Target: CobQ/CobB/MinD/ParA nucleotide binding domain-containing protein from Sporomusa

Target sequence: MQDTDSPLIQGARIKIFLGEFGSGKTELAVNYALQIKGLGFKTAIVDIDLVKPYFRTRENRSLLEKNGIEVVAPEQRLESADLPVLPHNLTRVLSQPDYQVVMDVGGGMAATVLGQFNELFTNNPYQAMLVVNTCRPFTSTAAAIVELFHCIEHASRLKIAGIISNTNLAGATTEQHIQTGLAITEVAAAQLALPIHCVVIPEWLSGKVSTHYPIFILKPYTQYPWIG

Starting minibinder: MSFWDALERAAVATAREYAEQHGGDADRQAAAGRRAVRRVRRDDDDDDDDGVDFDDPAAIYERLKEDLPPEVLRNVGMFLYFS

A model of the two together, with the target as the first chain:
């Protein structure tokens, strides 16, 4: 069943999540891939975060593969390399029109690496989305979000089609956090002339946040050491 | 921006905000946050890696716990676990 009320399925089959550290783009990408697979699509998830100590896609690899999602990520030995390396199956999954592809692009160097391989994206339509968590110092104001947008667009050479409001403090997230973050994100989106594609709400707050934007319900797969 | 630079900036900003909310010295707390991250970074770069693994967010978190107040630590932990 294609859920026409969900932003998951609308637009290009290649969906690219961009953002800074702490935005929640990796958790969101995992959730997106699992939900797309649950709709009956052939699904691949791509991890371009080649230089960070986070290996959430690695920890989630077993979960994803058990659900029939193809994981395109560096092998463990390549994750320690000094040079940028793209996963060797990237071109294949990007060129297969029956695949839904979810790309998780790390901050910093990873966006620049994508810019070096722009030809992959001129031949394969994509929808890039900026994931914003206003509870983080680097995106806590509309001006900071706008600055981040321009930096990431420049580095990646991708056109960002919209913004995802992902205000989150894990177990400490409140309705007020989400509403305040959305208000800040709205100011940035207006300045950039971009839509807000959706508001991300943790599943335990489902039904407790009122908004006219599409809602994405996030299931937390991460175990936080502070217990929220 | 590198992972370590981002983590340091997050620790500095969070520590400053915490001090301001609690009537403390924001510059002193920001410096403490900076030192905490730089200490962990130095331990990670040591050839005798004795328990700080750059690939292990839990190891980084436990080392920062030694130097940061709980509220600051939790917010910095978001950068380690909610990427």
């Amino acid at each position: 069943m294609q859920d026409t009320d969900s932003p998951l399925i609308q637009g290009a089959r290649i969906k690219i999540f961009l953002g800074e550290f702490g935005s929640g783009k990796t958790e969101l990408a995992v959730n997106y891939a699992l939900q797309i697979k649950g709709l009956g699509f052939k699904t691949a998830i791509v991890d371009i975060d080649l230089v960070k100590p986070y290996f959430r896609t690695r920890e989630n690899r077993s979960l994803l593969e058990k659900n029939g999602i193809e994981v395109v990520a560096p092998e463990q030995r390549l994750e320690s390399a000094d040079l940028p390396v793209l996963p060797h199956n990237l071109t294949r999954v990007l060129s297969q029109p029956d695949y839904q592809v979810v790309m998780d692009v790390g901050g910093g160097m990873a966006a620049t690496v994508l810019g070096q391989f722009n030809e992959l994206f001129t031949n394969n339509p994509y929808q890039a989305m900026l994931v914003v968590n206003t509870c983080r110092p680097f995106t806590s104001t509309a001006a900071a979000i706008v600055e981040l947008f321009h930096c990431i667009e420049h580095a990646s050479r991708l056109k960002i089609a919209g913004i995802i409001s992902n205000t989150n403090l894990a177990g400490a997230t409140t309705e007020q956090h989400i509403q305040t973050g959305l208000a800040i994100t709205e100011v940035a989106a207006a300045q950039l002339a971009l839509p807000i594609h959706c508001v991300v709400i943790p599943e335990w707050l489902s039904g407790k946040v009122s908004t006219h934007y599409p809602i994405f319900i996030l299931k937390p797969y991460t175990q936080y050491p502070w217990i929220g | 921006m590198s992972f370590w630079d981002a983590l340091e900036r997050a620790a500095v900003a969070t520590a400053r905000e915490y001090a301001e909310q609690h009537g403390g010295d924001a510059d002193r707390q920001a410096a403490a946050g900076r030192r905490a991250v730089r200490r962990v970074r130095r331990d990670d770069d040591d050839d005798d890696d004795d328990g700080v693994d750059f690939d292990d967010p839990a190891a980084i978190y436990e080392r920062l716990k030694e130097d940061l107040p709980p509220e600051v630590l939790r917010n910095v932990g978001m950068f380690l676990y909610f990427s």

All structures and binding effects described here come from computational prediction, not from laboratory measurement.

## R9→K and Y81→K

Introducing R9→K and Y81→K is predicted to lower binding to the target. In the starting design, binder R9 in helix 1 rests against target F138. Y81 in helix 4 lies among target T222, Y224, P225 and W226, and its backbone hydrogen-bonds to target R56. The variant cannot be placed reliably. Lysine may suit this largely aromatic patch poorly, but either substitution could be responsible.

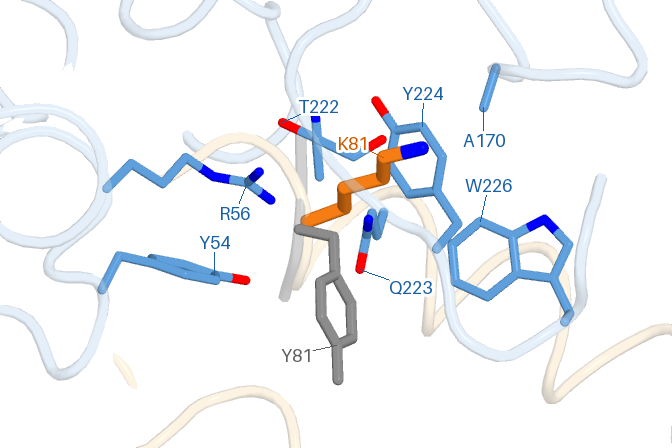
Y81→K overlaid on the earlier pose near target R56, Y224 and W226, with the old side chain gray, the new one orange and target residues blue. Each close-up shows one of several predicted models, with close polar atoms joined by dashes; the text follows the consensus of the predictions, so the two can differ.

## Y81→L

For the Y81→L variant, the interface is predicted to bind worse than the starting design, and again no dependable pose emerges. Leucine is hydrophobic but lacks a flat ring, so the target's Y224–W226 patch may need more than a greasy side chain.

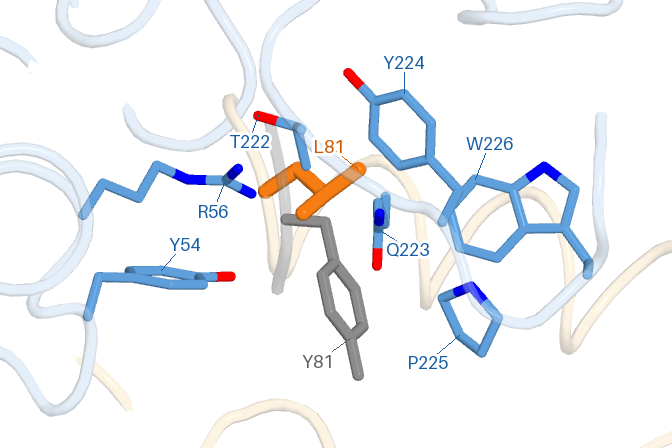
Y81→L overlaid on the earlier pose, beside target Y224, P225 and W226.

## A6→L and S83→D

The A6→L, S83→D variant gains predicted affinity and becomes the baseline. In helix 1, binder A6 touches target F21, while the longer leucine also reaches V51. At the binder's C-terminus, S83 hydrogen-bonds to the backbone of target G24–T26 and to the side chains of T26 and R56. Aspartate keeps the K25 and T26 backbone bonds, adds one to G22 and forms a salt bridge with K25, despite the like charge of target D49 nearby. Glycine-rich loops beside a lysine often hold anions well, though the gain could come from either substitution.

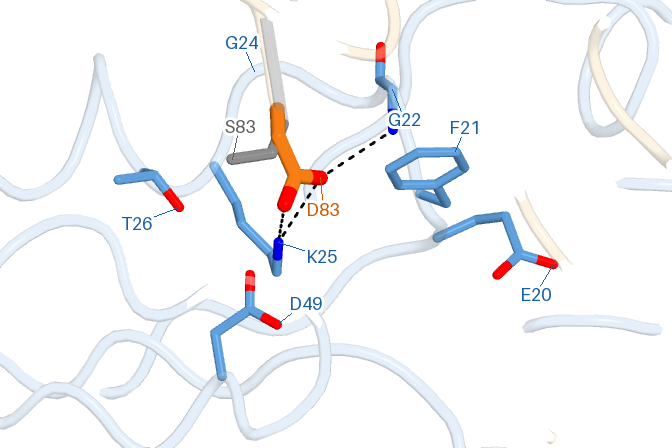
S83→D with target G22, G24, K25, T26 and D49.

## F3→T and V52→T

Introducing F3→T and V52→T is expected to lower binding sharply, and the model settles on no clear pose. In the baseline, binder F3 in helix 1 leans on target V51 and K52, a surface that small, polar threonine would struggle to cover. Binder V52 sits in a loop without lasting target contact, which makes the lost ring the likelier cause, although an effect on the binder's fold remains possible.

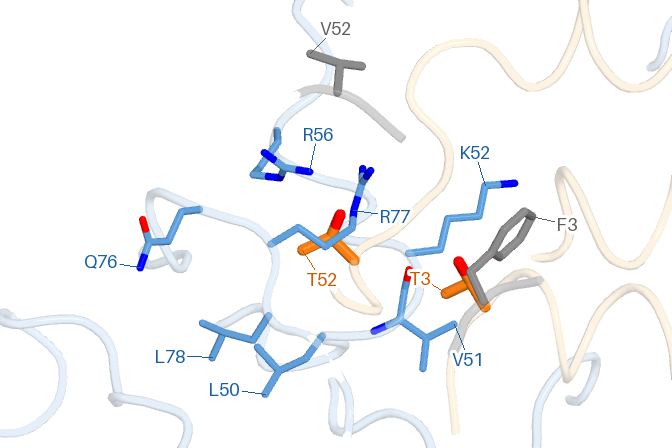
F3→T and V52→T overlaid on the earlier pose, with target V51, K52 and R77.

## F82→M

For the F82→M variant, the modelled interface binds much worse than the baseline. Binder F82, in the C-terminal tail, nestles against target S23, G24, E27, N168 and L218. With methionine, the binder's position is uncertain. In this background, the rigid ring may help seat the tail in a way a flexible chain does not.

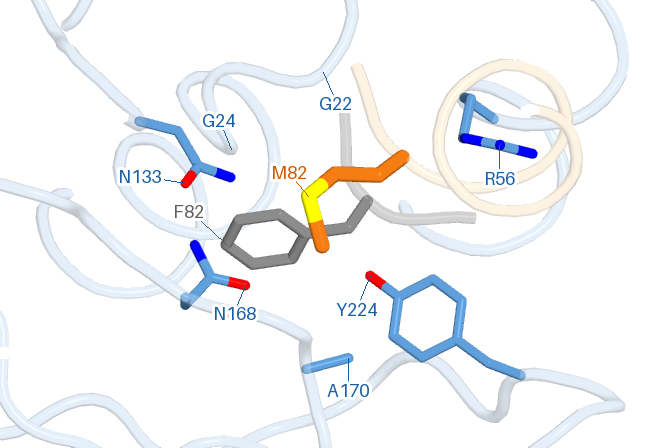
F82→M near target G22, G24, N168 and Y224.

## R74→E and D83→S

The R74→E, D83→S variant loses predicted affinity. Binder R74 in helix 4 lies against target W226, and glutamate keeps that contact while adding a hydrogen bond. Restoring serine at binder position 83 gives up the salt bridge to target K25 and the bonds to G22 and T26, leaving backbone bonds to G24 and K25. This supports a role for the aspartate, though the charge reversal at 74 may also contribute.

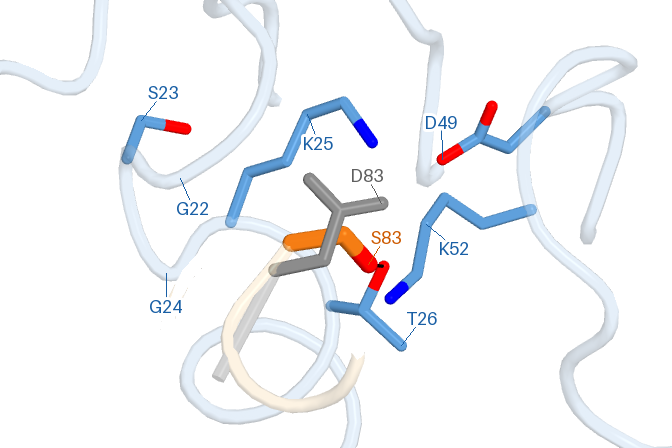
D83→S with target G22, G24, K25 and T26.

## Y81→F

Introducing Y81→F is predicted to weaken binding. The binder's ring still meets target Y224, P225 and W226, and its backbone regains the hydrogen bond to R56. However, it no longer reaches target T222, and binder A13 loses touch with target F138. The hydroxyl may help position the ring in this baseline, although it makes no evident hydrogen bond to the target.

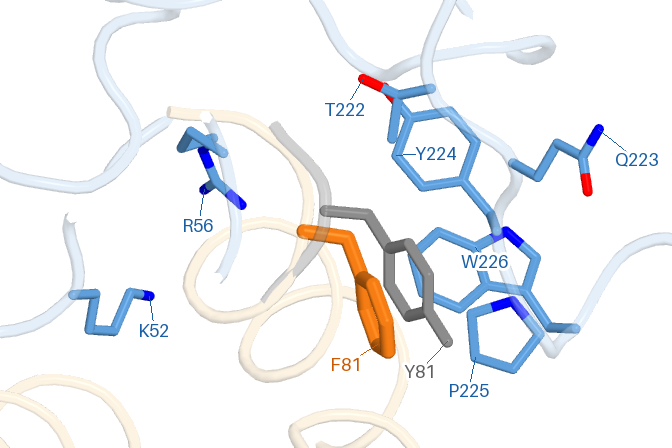
Y81→F beside target R56, T222, Y224, P225 and W226.

## F3→Y

For the F3→Y variant, the interface is computed to bind better, and the substitution joins the baseline. Like phenylalanine, the binder's tyrosine covers target V51 and K52, and it also extends to F21. The benefit plausibly comes from keeping the aromatic ring while lengthening its reach.

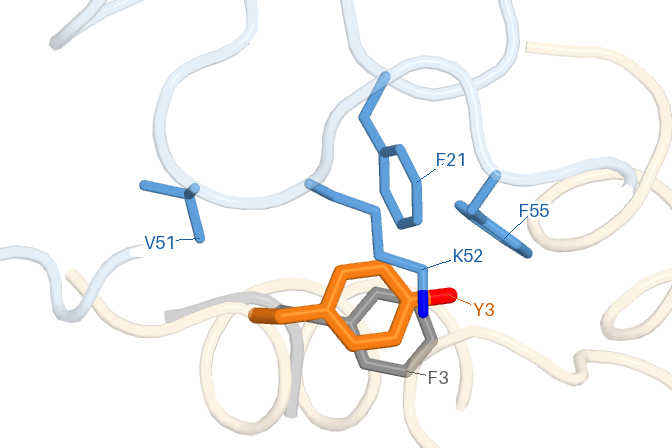
F3→Y with target F21, V51 and K52.

## R9→E and A58→D

The R9→E, A58→D variant suffers a large loss of predicted affinity and has no trustworthy pose. In the baseline, binder R9 forms a salt bridge with target E20 and lies along F138. Glutamate would probably turn that attraction into repulsion. Binder A58 has no persistent target contact, but aspartate there could disturb helix 3, so the causes cannot be separated.

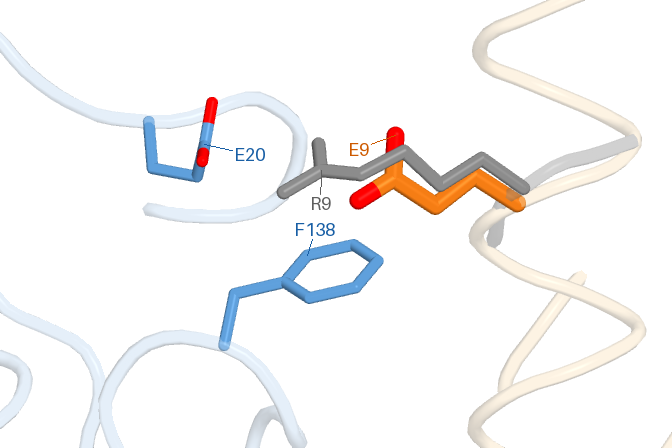
R9→E overlaid on the earlier pose, with target E20 and F138.

## A10→D and F82→M

Introducing A10→D and F82→M is predicted to raise binding, and both enter the baseline. In helix 1, binder position 10 trades alanine's contact with target F21 for a salt bridge to R136. Binder E17 gains a hydrogen bond to target S140, and binder N75 gains bonds to target R136 and the C135 backbone, while binder Y3 lets go of target F21.

Binder M82 retains contact with target G24, N168 and Y224, gives up S23, E27, N166 and L218, and forms a backbone bond with G22. Since F82→M alone fared badly on an earlier baseline, its effect seems to depend on context. The new salt bridge may compensate for it, but A10→D is not tested alone.

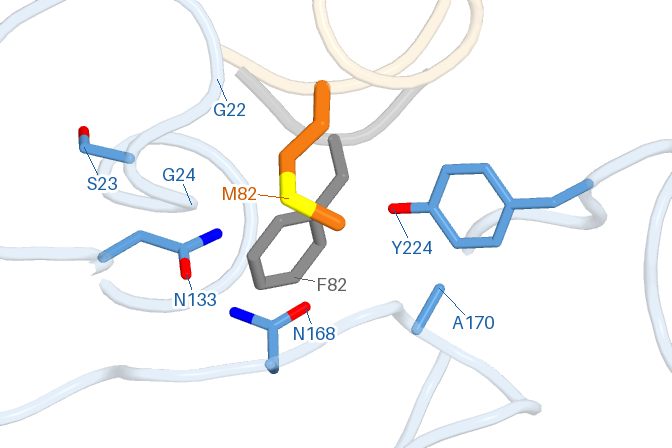
F82→M with target G22, G24, N168 and Y224.

## R74→L and Y81→F

For the R74→L, Y81→F variant, the interface is expected to bind about as well as the baseline, which stays unchanged. Leucine at binder position 74 remains against target W226 and exchanges A172 for L169, suggesting that nonpolar contact suffices there. Binder F81 meets the same target residues as tyrosine: Y224, P225 and W226.

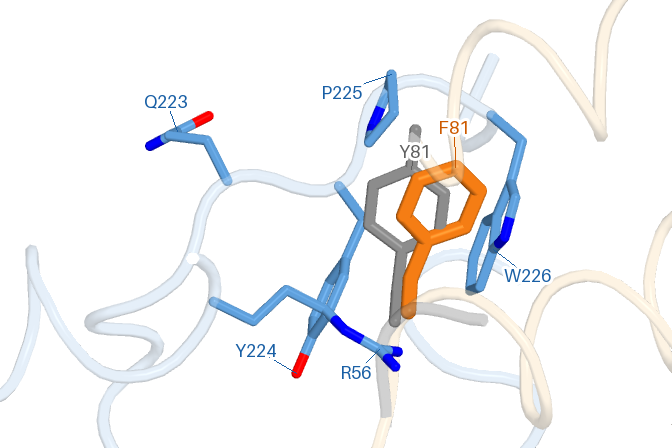
Y81→F next to target Y224, P225 and W226.

## T14→S

The T14→S variant roughly keeps its predicted affinity and is not adopted. Binder position 14, in helix 1, only grazes target R136 and P137 with either side chain, so threonine's methyl group probably adds little.

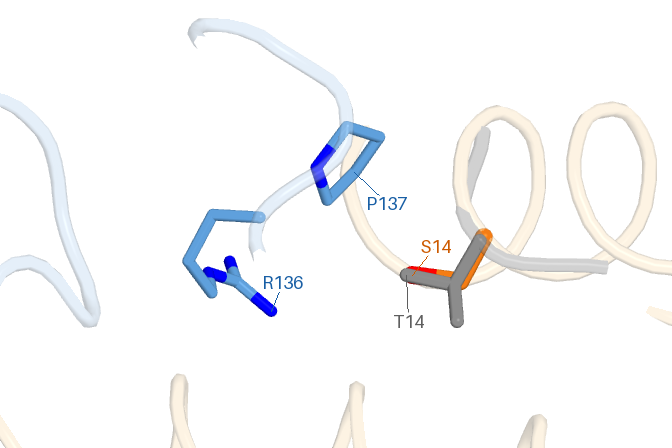
T14→S near target R136 and P137.

## Y81→F on the current baseline

Introducing Y81→F alone is predicted to leave binding intact, and the baseline retains tyrosine. Both rings lie against target Y224, P225 and W226. Unlike in the earlier baseline, the tyrosine here has no contact with target T222 to lose, which may explain why its hydroxyl is now dispensable.

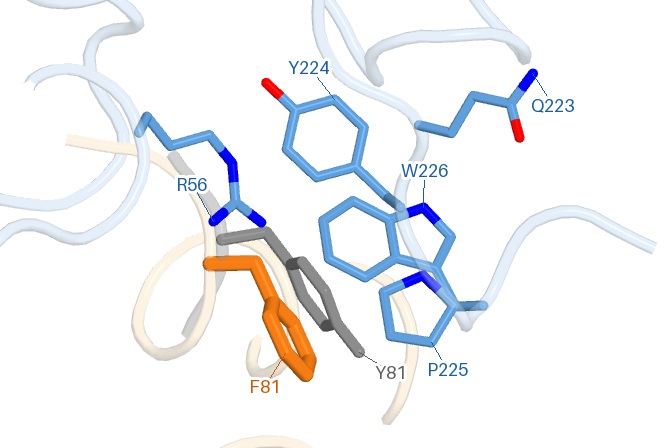
Y81→F with target R56, Y224, P225 and W226.

## E17→L

For the E17→L variant, the modelled interface binds better, making it the new baseline. In helix 1, binder E17 hydrogen-bonds to target S140, whereas leucine settles against both P137 and S140. Binder N75 also picks up contact with target L169. Covering the nonpolar proline ring appears to be worth more than a hydrogen bond for which water can compete.

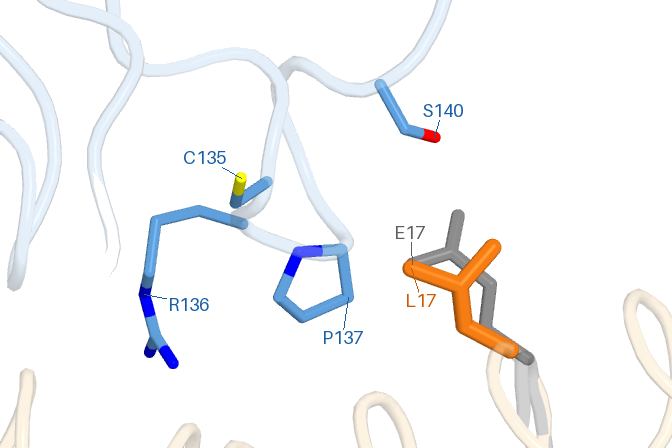
E17→L beside target P137 and S140.

## T14→S and A59→V

The T14→S, A59→V variant shows essentially unchanged predicted affinity, so neither substitution is kept. Binder position 14 again only brushes target R136 and P137, and position 59 in helix 3 makes no consistent target contact as alanine or valine. Contacts elsewhere shift with no apparent net effect.

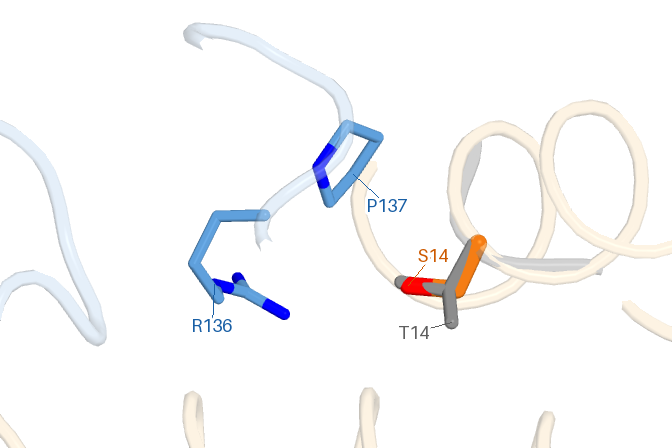
T14→S alongside target R136 and P137.

## The final design

The best design is the E17→L variant, which also carries F3→Y, A6→L, A10→D, F82→M and S83→D. It is predicted to bind far better than the starting design, with a confidently modelled interface.

Final sequence: MSYWDLLERDAVATARLYAEQHGGDADRQAAAGRRAVRRVRRDDDDDDDDGVDFDDPAAIYERLKEDLPPEVLRNVGMFLYMD

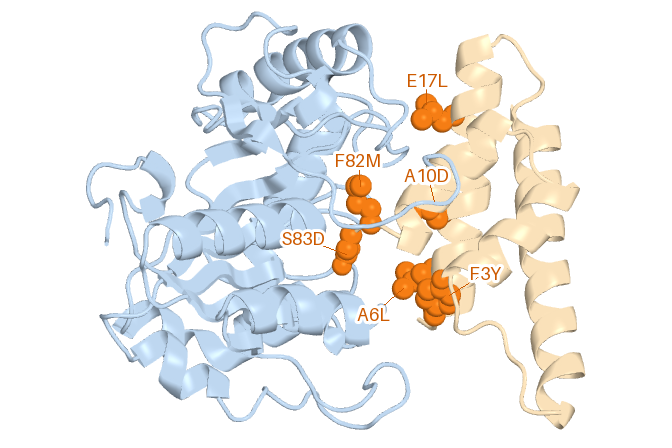
The final complex, with the target pale blue, the binder pale orange and side chains that differ from the start as orange spheres.

## What the target wants

Along binder helix 1, the predictions favor an aromatic residue at 3, preferably tyrosine, against target V51 and K52, and leucine at 17 against target P137. The favored designs also have leucine at 6 by target F21 and V51, arginine at 9 for target E20, and aspartate at 10 for target R136, though none of these is tested alone.

At the other end of the binder, they favor an aromatic ring at 81 on target Y224 and P225, and a terminal aspartate at 83 in the target's glycine-rich loop beside K25. Binder N75, M78 and F79 also contact the target but are never varied. Binder positions 14, 59 and 74 tolerate serine, valine and leucine, respectively.

The predictions argue against leucine at binder position 81 and, less certainly because they come from paired substitutions, against lysine at 81, threonine at 3, glutamate at 9 and serine at 83. Methionine at 82 calls for caution, as it is favored only in designs that also carry Y3 and D10.